User: The target is the endoribonuclease ToxN. Every structure and binding outcome discussed here was computed by a structure prediction model; none was measured.

Target sequence: MQNNGLSFFTVDSDYRNYLSSHDFRVPQKSSRPFTGIVFTVNGYCYYASLASPKPKHVSMNNSVDFIKIDEGNLGVINLNTMIPVPPSLLYDLNPVAMSTSTPEDLQYKNLIQDQLSWINQSHNKSVILKNATRLYYLIIKNKAKPKLKSRCCDFVKLEQKCLDYCGQKKIDFY

Starting minibinder: SLKKYLKILGTSLQIQKNVIITMAEEFKKTKYEKVPEEDKDFYDFQKENYLTNKKLFPKRSEIYKELEAELKRNQ

Folding the sequences together gives this model.
Amino acid sequence: MQNNGLSFFTVDSDYRNYLSSHDFRVPQKSSRPFTGIVFTVNGYCYYASLASPKPKHVSMNNSVDFIKIDEGNLGVINLNTMIPVPPSLLYDLNPVAMSTSTPEDLQYKNLIQDQLSWINQSHNKSVILKNATRLYYLIIKNKAKPKLKSRCCDFVKLEQKCLDYCGQKKIDFY
Amino acid sequence: SLKKYLKILGTSLQIQKNVIITMAEEFKKTKYEKVPEEDKDFYDFQKENYLTNKKLFPKRSEIYKELEAELKRNQ
């Protein structure tokens, strides 16, 4: 992973649970990888979760909120459920340090490495950023079609809850 | 620990820097007069978001530098 590219993280479990208690769409799996993709007005950094490939991904269409990684062969990026996260609540998910103890561990490590390589290709990174920004715009300006809106986290609400959490825990956002 | 936090913050700042650079390149390639009228509201939103993040990045970088100096003093 190069320093000038996107990285993977996991999100602090207490914070993730706090957000999910206010919006059921927030990803709840503790080991779920996230990558940082969006800056909004007031400077929130958003992180979108990735999912491992499933057969259904290949036949699905890309949309503003859903990006197939390598035609779905390497999974997907779920922009619809991206969340604001302060840096202090992130944990590094470095594929170099991942276990190779079992075949399943090695397979997962290889998947994460391949996903990172794909998202860091210049064109792919640009598409991810543009889609995330467009999605945020559509939700904030109340321009999203009802089905798209229903799939997406309530970004404004989550931003307020992020501030509330940081105040309660005495965490600087930066 | 401070060392672990500093590593995460540094990674986050590098990502922010790359996003800002990418947005700047996109704006250089796009002339406002050539943006279709139906897309101008989104273009304006993107520019405001870019300018906000560009303004905040130096402040965030100073926080990193302060923490880095604190780490060195305690080693």

Can you tell me whether L9F+F42W+F45L improves or worsens binding to the target?

Advisor: It worsens it, by a wide margin in the prediction. In the starting design, L9 on the binder's first helix rests against the target's P87 and Y174. F42 and F45, on the second helix, cover a helical patch of the target: F42 meets T133, R134 and Y137, while F45 meets T133, Y136, Y137 and K141. The model can't place the new design with confidence, so its contacts can't be read. One likely factor is size, since all three substitutions change the bulk of side chains that were already in contact. The starting design remains the current lead.

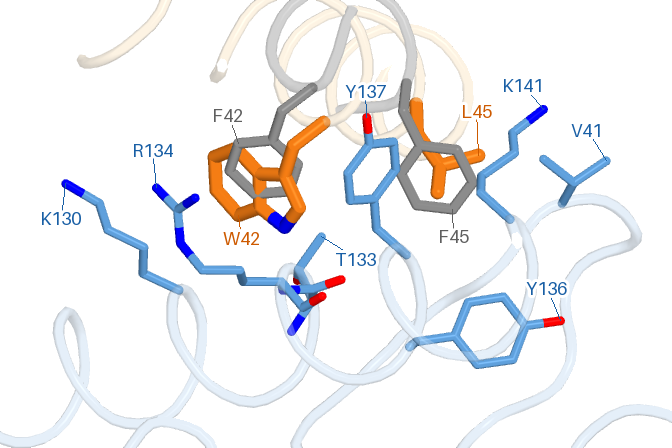
F42W and F45L laid onto the earlier design's pose, with old side chains in gray, new ones in orange and target residues, including T133, R134, Y136 and Y137, in blue. Here and below, any dashes link polar atoms that lie close in one sampled model; the text follows the consensus of the predictions, so the two can differ.

User: Is the Y5V+N18Q+R60D variant a stronger or weaker binder than the current lead?

Advisor: Weaker, and far weaker as predicted. Y5 touches the target's S88, and V5 loses that. N18, on the first helix, hydrogen-bonds to the backbone of the target's N4; Q18 keeps this bond and adds G5 and K125. R60, on the second helix, bonds to the backbone of G43 and lies against Y174, but D60 holds neither. The longer side chain at 18 gains contacts, so the losses at 5 and 60 seem the likelier cause, though the three substitutions came together. The lead is unchanged.

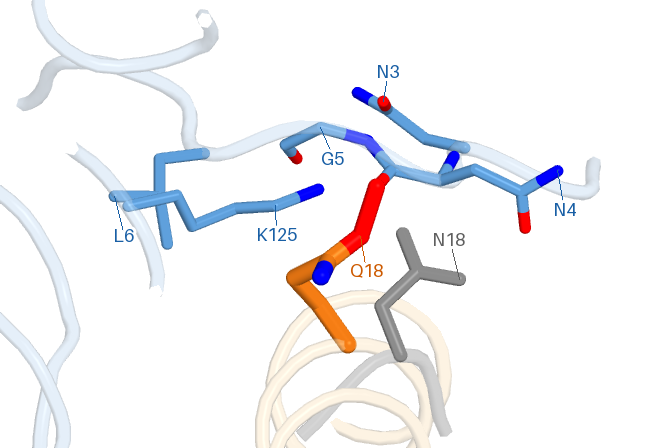
N18Q beside the target's N3, N4, G5, L6 and K125.

User: Suppose Y5V+I15W+F42L were present. Would this binder become a poorer binder of the target?

Advisor: Yes, a poorer one, according to the prediction. I15, midway along the first helix, sits against the target's L6, F9 and G36. W15 keeps L6 and picks up I37, but gives up F9 and G36. L42 still reaches R134 and Y137 but loses T133, and V5 only grazes S88. A plausible reason is that leucine, smaller than phenylalanine and without its ring, covers less of the target's helix. None of the three can be blamed alone, and the lead stays as it was.

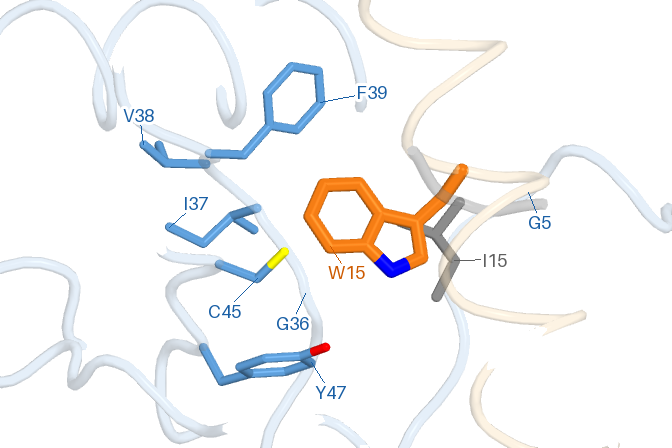
I15W near the target's G36, I37, F39 and other neighboring residues.

User: True or false: with S12A+Q16F+L56S+R60T, the binder no longer binds the target as well as the current lead.

Advisor: True; it is predicted to bind less well. Q16, on the first helix, touches the target's F39, C45 and Y174 and hydrogen-bonds to Y174. F16 has no steady contact at all. T60 loses R60's contacts with G43 and Y174. A12 trades P87 for Y174, and position 56 hardly meets the target either way. The phenylalanine side chain cannot hydrogen-bond as glutamine does, which may be part of the cost. The lead is not replaced.

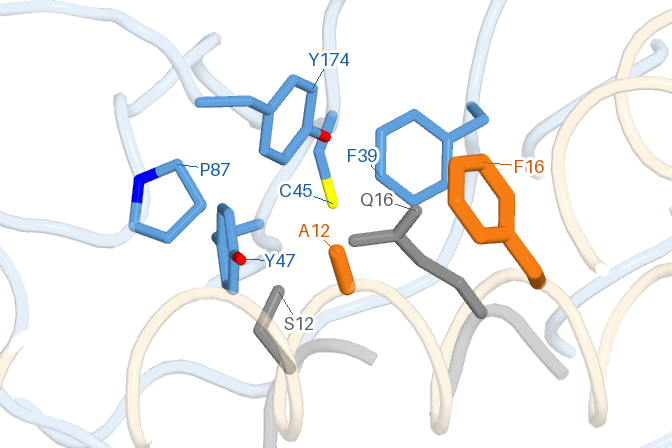
S12A and Q16F near the target's F39, C45, P87 and Y174.

User: Can you tell me whether N18A+Q46M+N53Q+R60N improves or worsens binding to the target?

Advisor: It worsens it, and the predicted drop is large. A18 still lies against the target's N4 but no longer bonds to its backbone. N60 loses both G43 and Y174. On the second helix, M46 grazes T133 just as Q46 did, while Q53 keeps N53's contact with F39 and adds a hydrogen bond to its backbone. Alanine's side chain has no polar group to replace the lost bond at 18, which may contribute, but N60's losses came at the same time. The lead stands.

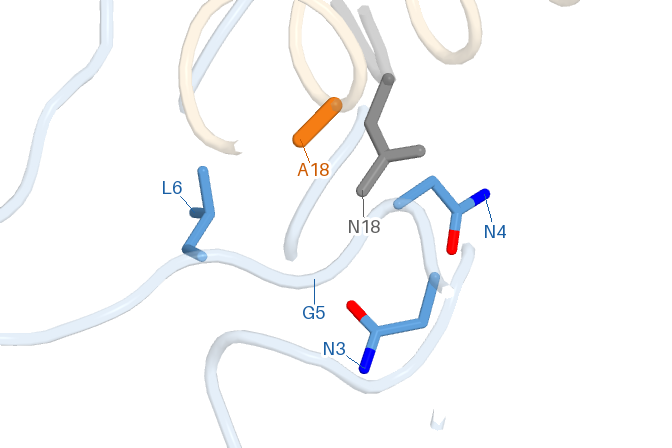
N18A beside the target's N3, N4, G5 and L6.

User: Is the I15K+Q46A+L56F+I63E variant a stronger or weaker binder than the current lead?

Advisor: Weaker, again by a wide margin in the prediction. In the lead, I15 meets the target's L6, F9 and G36, and I63, near the end of the second helix, rests on Y174. Q46 and L56 make only slight contact, with T133 and G43. The new design has no reliable placement, so what the new side chains do is unknown. The likely problem is charge: K15 and E63 put charged groups where greasy ones had been in contact. The lead carries on unchanged.

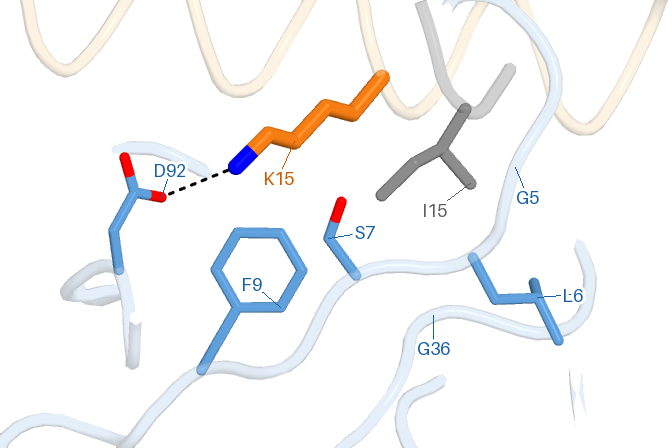
I15K near the target's L6, F9, G36 and D92.

User: Suppose N18A+A24G+R60L were present. Would this binder become a poorer binder of the target?

Advisor: Yes, a poorer one, by the model's estimate. A18 now only grazes the target's N4 and L129, without the earlier hydrogen bond. L60 makes no steady contact, so R60's hold on G43 and Y174 is gone. Position 24 faces no target residue before or after. Y5 does gain contact and a hydrogen bond at Y174, but L9 loses both P87 and Y174. Losing polar groups at 18 and 60 is a reasonable explanation, though glycine can also loosen a helix. The lead is kept.

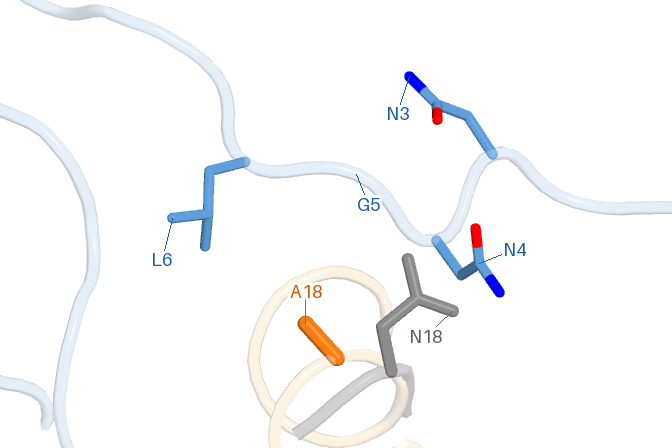
N18A, here in the design with A24G and R60L, beside the target's N3, N4, G5 and L6.

User: True or false: with L9F+F45W+N53H+R60W, the binder no longer binds the target as well as the current lead.

Advisor: True; it is predicted to bind far less well. W45 still covers the target's T133, Y136 and Y137, exchanging K141 for I140. H53 even gains, touching F39 and T40 and bonding to the backbone of both. But F9 and W60 each lose steady contact, and with it L9's hold on P87 and Y174 and R60's on G43 and Y174. Perhaps the larger rings don't fit where leucine and arginine did. The lead is the same as before.

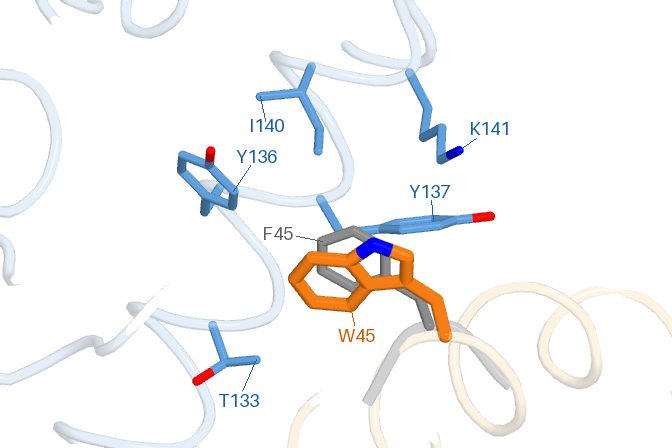
F45W against the target's T133, Y136, Y137, I140 and K141.

User: Can you tell me whether S12M+N49S+N53F improves or worsens binding to the target?

Advisor: It worsens it, in the model's judgment. M12 reaches more of the target than S12 did, adding C45 and Y174 to P87. F53 keeps the contact with F39. The loss is at N49, on the second helix, which hydrogen-bonds to the backbone of F39, T40 and V41; S49 merely brushes them. Serine is shorter than asparagine, which may be why it falls short. Extra contact at 12 evidently doesn't make up the difference, and the lead holds.

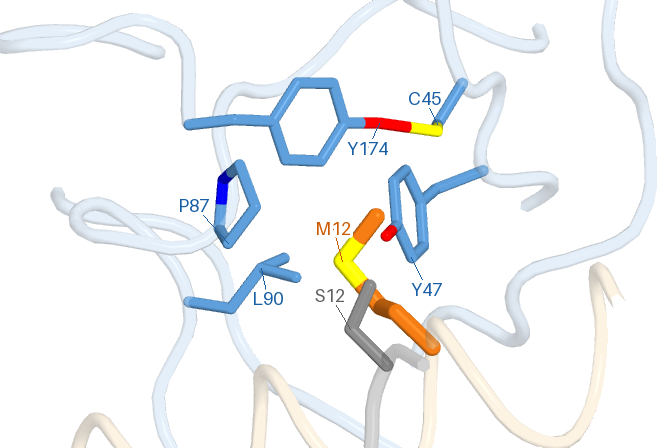
S12M near the target's C45, P87, L90 and Y174.

User: Is the Q14L+N18S+D41W+L56S variant a stronger or weaker binder than the current lead?

Advisor: Weaker, and the predicted gap is large. In the lead, Q14 lies against the target's N3 and N4, N18 bonds to the backbone of N4, and D41, at the start of the second helix, hydrogen-bonds to Y137. L56 scarcely touches G43. No dependable placement emerges for the new design, so the contacts can't say which substitution matters most. Swapping small, acidic D41 for a bulky, uncharged tryptophan is one plausible source of trouble. The lead is still the starting design.

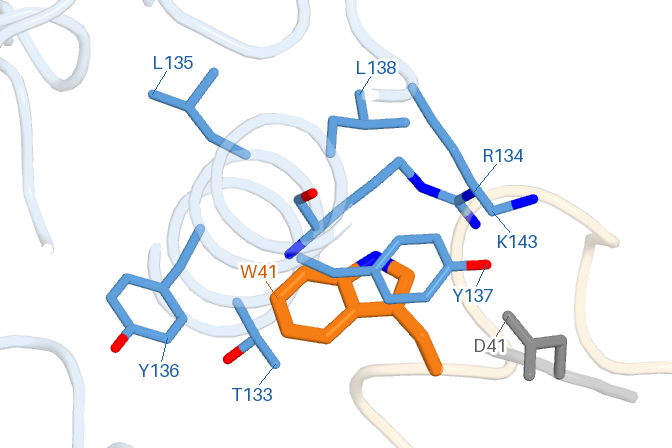
D41W laid onto the earlier design's pose, near the target's R134, Y137, L138 and K143.

User: Suppose K7E+E26Y+Q46R+N49E were present. Would this binder become a poorer binder of the target?

Advisor: Yes, a poorer one, as predicted. K7, on the first helix, forms a salt bridge with the target's D92, and E7 has no steady contact. That fits simple electrostatics, since two acids repel. E49 keeps V41 but drops N49's hydrogen bonds to the backbone of F39, T40 and V41. Y26 loses a faint contact with S126, while R46 gains one with K130. The share of each can't be separated, and the lead does not change.

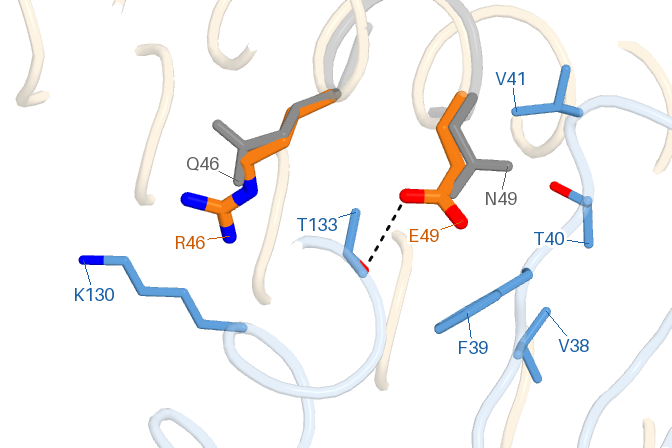
Q46R and N49E near the target's F39, T40, V41, K130 and T133.

User: True or false: with Y5K+Q16L+Q46Y, the binder no longer binds the target as well as the current lead.

Advisor: False; it is predicted to bind better. Y46 now covers the target's K130 and T133, where Q46 barely met T133. L16 gives up F39, C45 and the hydrogen bond to Y174 for contact with T40, and K5 lets go of S88. The binder also shifts on the target, bringing I15 onto V38 and F39. Tyrosine's larger, aromatic side chain probably helps at 46, but the shift clouds any credit. K5, L16 and Y46 are carried forward in a new lead.

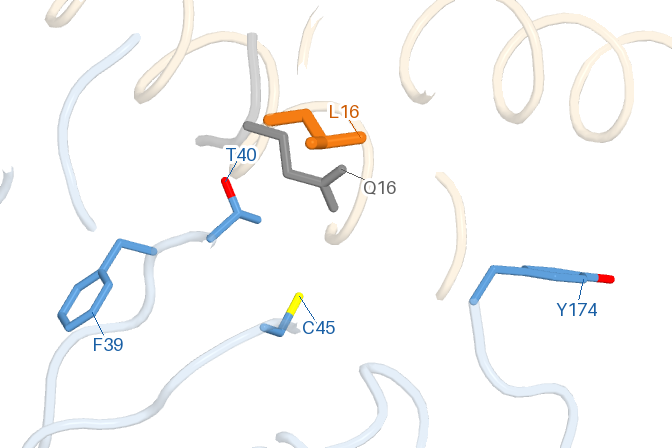
Q16L near the target's F39, T40, C45 and Y174.

User: Can you tell me whether N18H+F42M+F45W improves or worsens binding to the target?

Advisor: It worsens it, with a large predicted loss. In the new lead, N18 touches the target's N4, G5 and L6 and hydrogen-bonds to K125. H18 bonds to the backbone of N3 and G5 instead, losing K125. M42 keeps R134 and Y137 but not K130 or T133, and W45 keeps Y136 and Y137 but not T133. The whole binder shifts again. The likeliest reading is that methionine and tryptophan, differing in shape from phenylalanine, cover the helix less well. The lead with K5, L16 and Y46 stays.

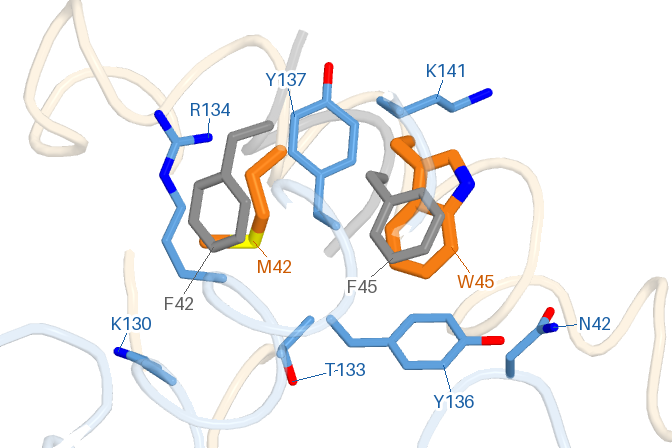
F42M and F45W against the target's K130, T133, R134, Y136 and Y137.

User: Is the I8F+I21Q+T22E+E25V variant a stronger or weaker binder than the current lead?

Advisor: Weaker, by a wide margin in the prediction. All four positions are on the first helix. In the lead, I8 rests on the target's P87 and S88, I21 on N4, and T22 on K125, S126 and L129, while E25 just reaches S122. The model finds no trustworthy placement for the new design, so the contacts don't explain the result. Bulk at 8 and polarity at 21 are possible causes, no more. The lead is untouched.

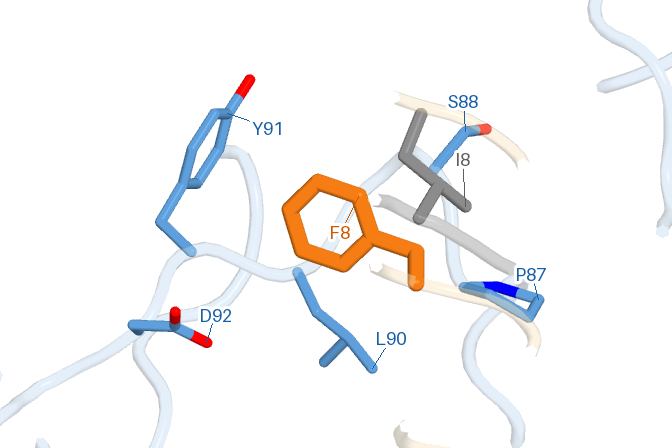
I8F near the target's P87, S88, L90, Y91 and D92.

User: Suppose Q14R+E26D+K47Y+R60Y were present. Would this binder become a poorer binder of the target?

Advisor: No, a better one, the model predicts. Q14 hardly touched the target's N3 and N4; R14 hydrogen-bonds to S7 and forms a salt bridge with D92. D26 keeps the hydrogen bond to S126 but swaps E26's salt bridge with K130 for plain contact. Y60 stays against Y174, as R60 did, and position 47 has no steady contact either way. The opposite charges of R14 and D92 offer the clearest explanation, though four substitutions came together. R14, D26, Y47 and Y60 join the lead.

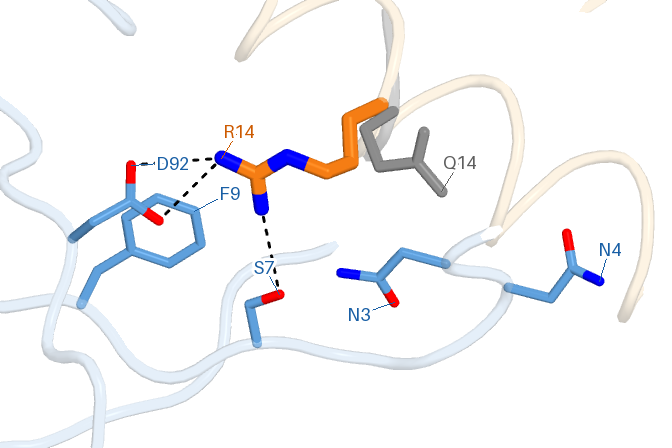
Q14R near the target's N3, N4, S7, F9 and D92.

User: True or false: with D41E+F42L+F45M, the binder no longer binds the target as well as the current lead.

Advisor: True; it is predicted to bind less well. E41 gains a salt bridge with the target's K143, which D41 barely reached. But L42 keeps only R134, losing T133 and Y137, and M45 keeps only Y137, losing T133, Y136 and I140. Two non-aromatic side chains probably cover this patch less fully than the phenylalanines, outweighing the new salt bridge. The lead remains the one with R14, D26, Y47 and Y60.

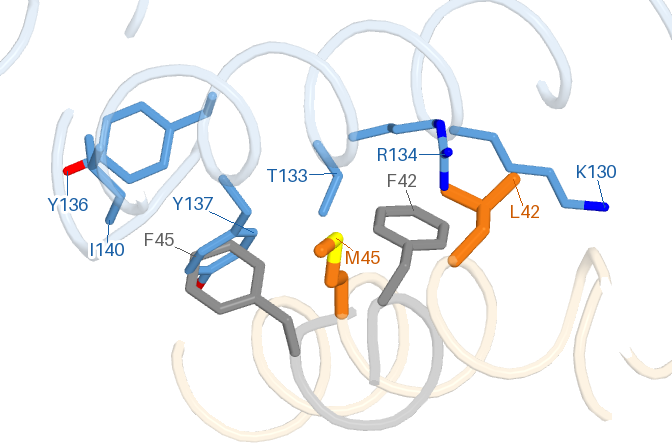
F42L and F45M against the target's T133, R134, Y136, Y137 and I140.

User: Which design is the overall best, then, and what does this target want from a binder?

Advisor: The best is the starting design with Y5K, Q16L, Q46Y, Q14R, E26D, K47Y and R60Y, predicted to bind far better than the start.

Final design: SLKKKLKILGTSLRILKNVIITMAEDFKKTKYEKVPEEDKDFYDFYYENYLTNKKLFPKYSEIYKELEAELKRNQ

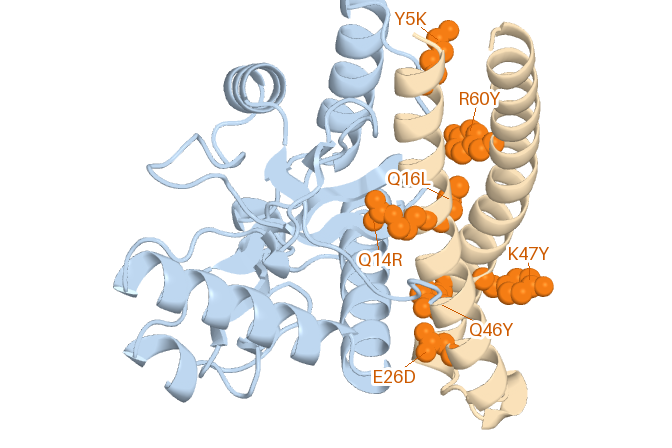
The whole complex, with the target in pale blue, the final binder in pale orange and the side chains that differ from the start as orange spheres.

The predictions favor an aromatic patch on the binder's second helix, set against the target's helix around T133, R134, Y136 and Y137. F42 and F45 anchor it: every design that replaces either one fares worse, whether with leucine, methionine or tryptophan, though always alongside other substitutions. Y46 extends the patch to K130 and T133.

On the first helix, they favor medium-sized greasy side chains at I8, L9 and I15, facing P87 and S88, Y174, and F9, V38 and F39 respectively. Larger rings at these positions, or a charge at 15, appear only in weaker designs. N18 is best left alone, since glutamine, alanine, serine and histidine all come with losses; in the final design it hydrogen-bonds to K125.

Charge should complement the target. A basic side chain suits the neighborhood of D92, as R14 does, and K7E suggests avoiding an acid there. D26 and D39 suit the basic stretch at K130 and R134.

Near Y174, I63 and Y60 make contact. At 60, aspartate, threonine, asparagine, leucine and tryptophan all lose it, so being aromatic isn't enough. N49 also seems worth keeping, as serine and glutamate both weaken its hold on the target's strand. Positions 5 and 16 look more forgiving, since both changed in a design that improved, although phenylalanine at 16 did lose its contact.

These lessons mostly rest on substitutions made in groups, so they are predicted tendencies, and whether the final design really binds remains unknown.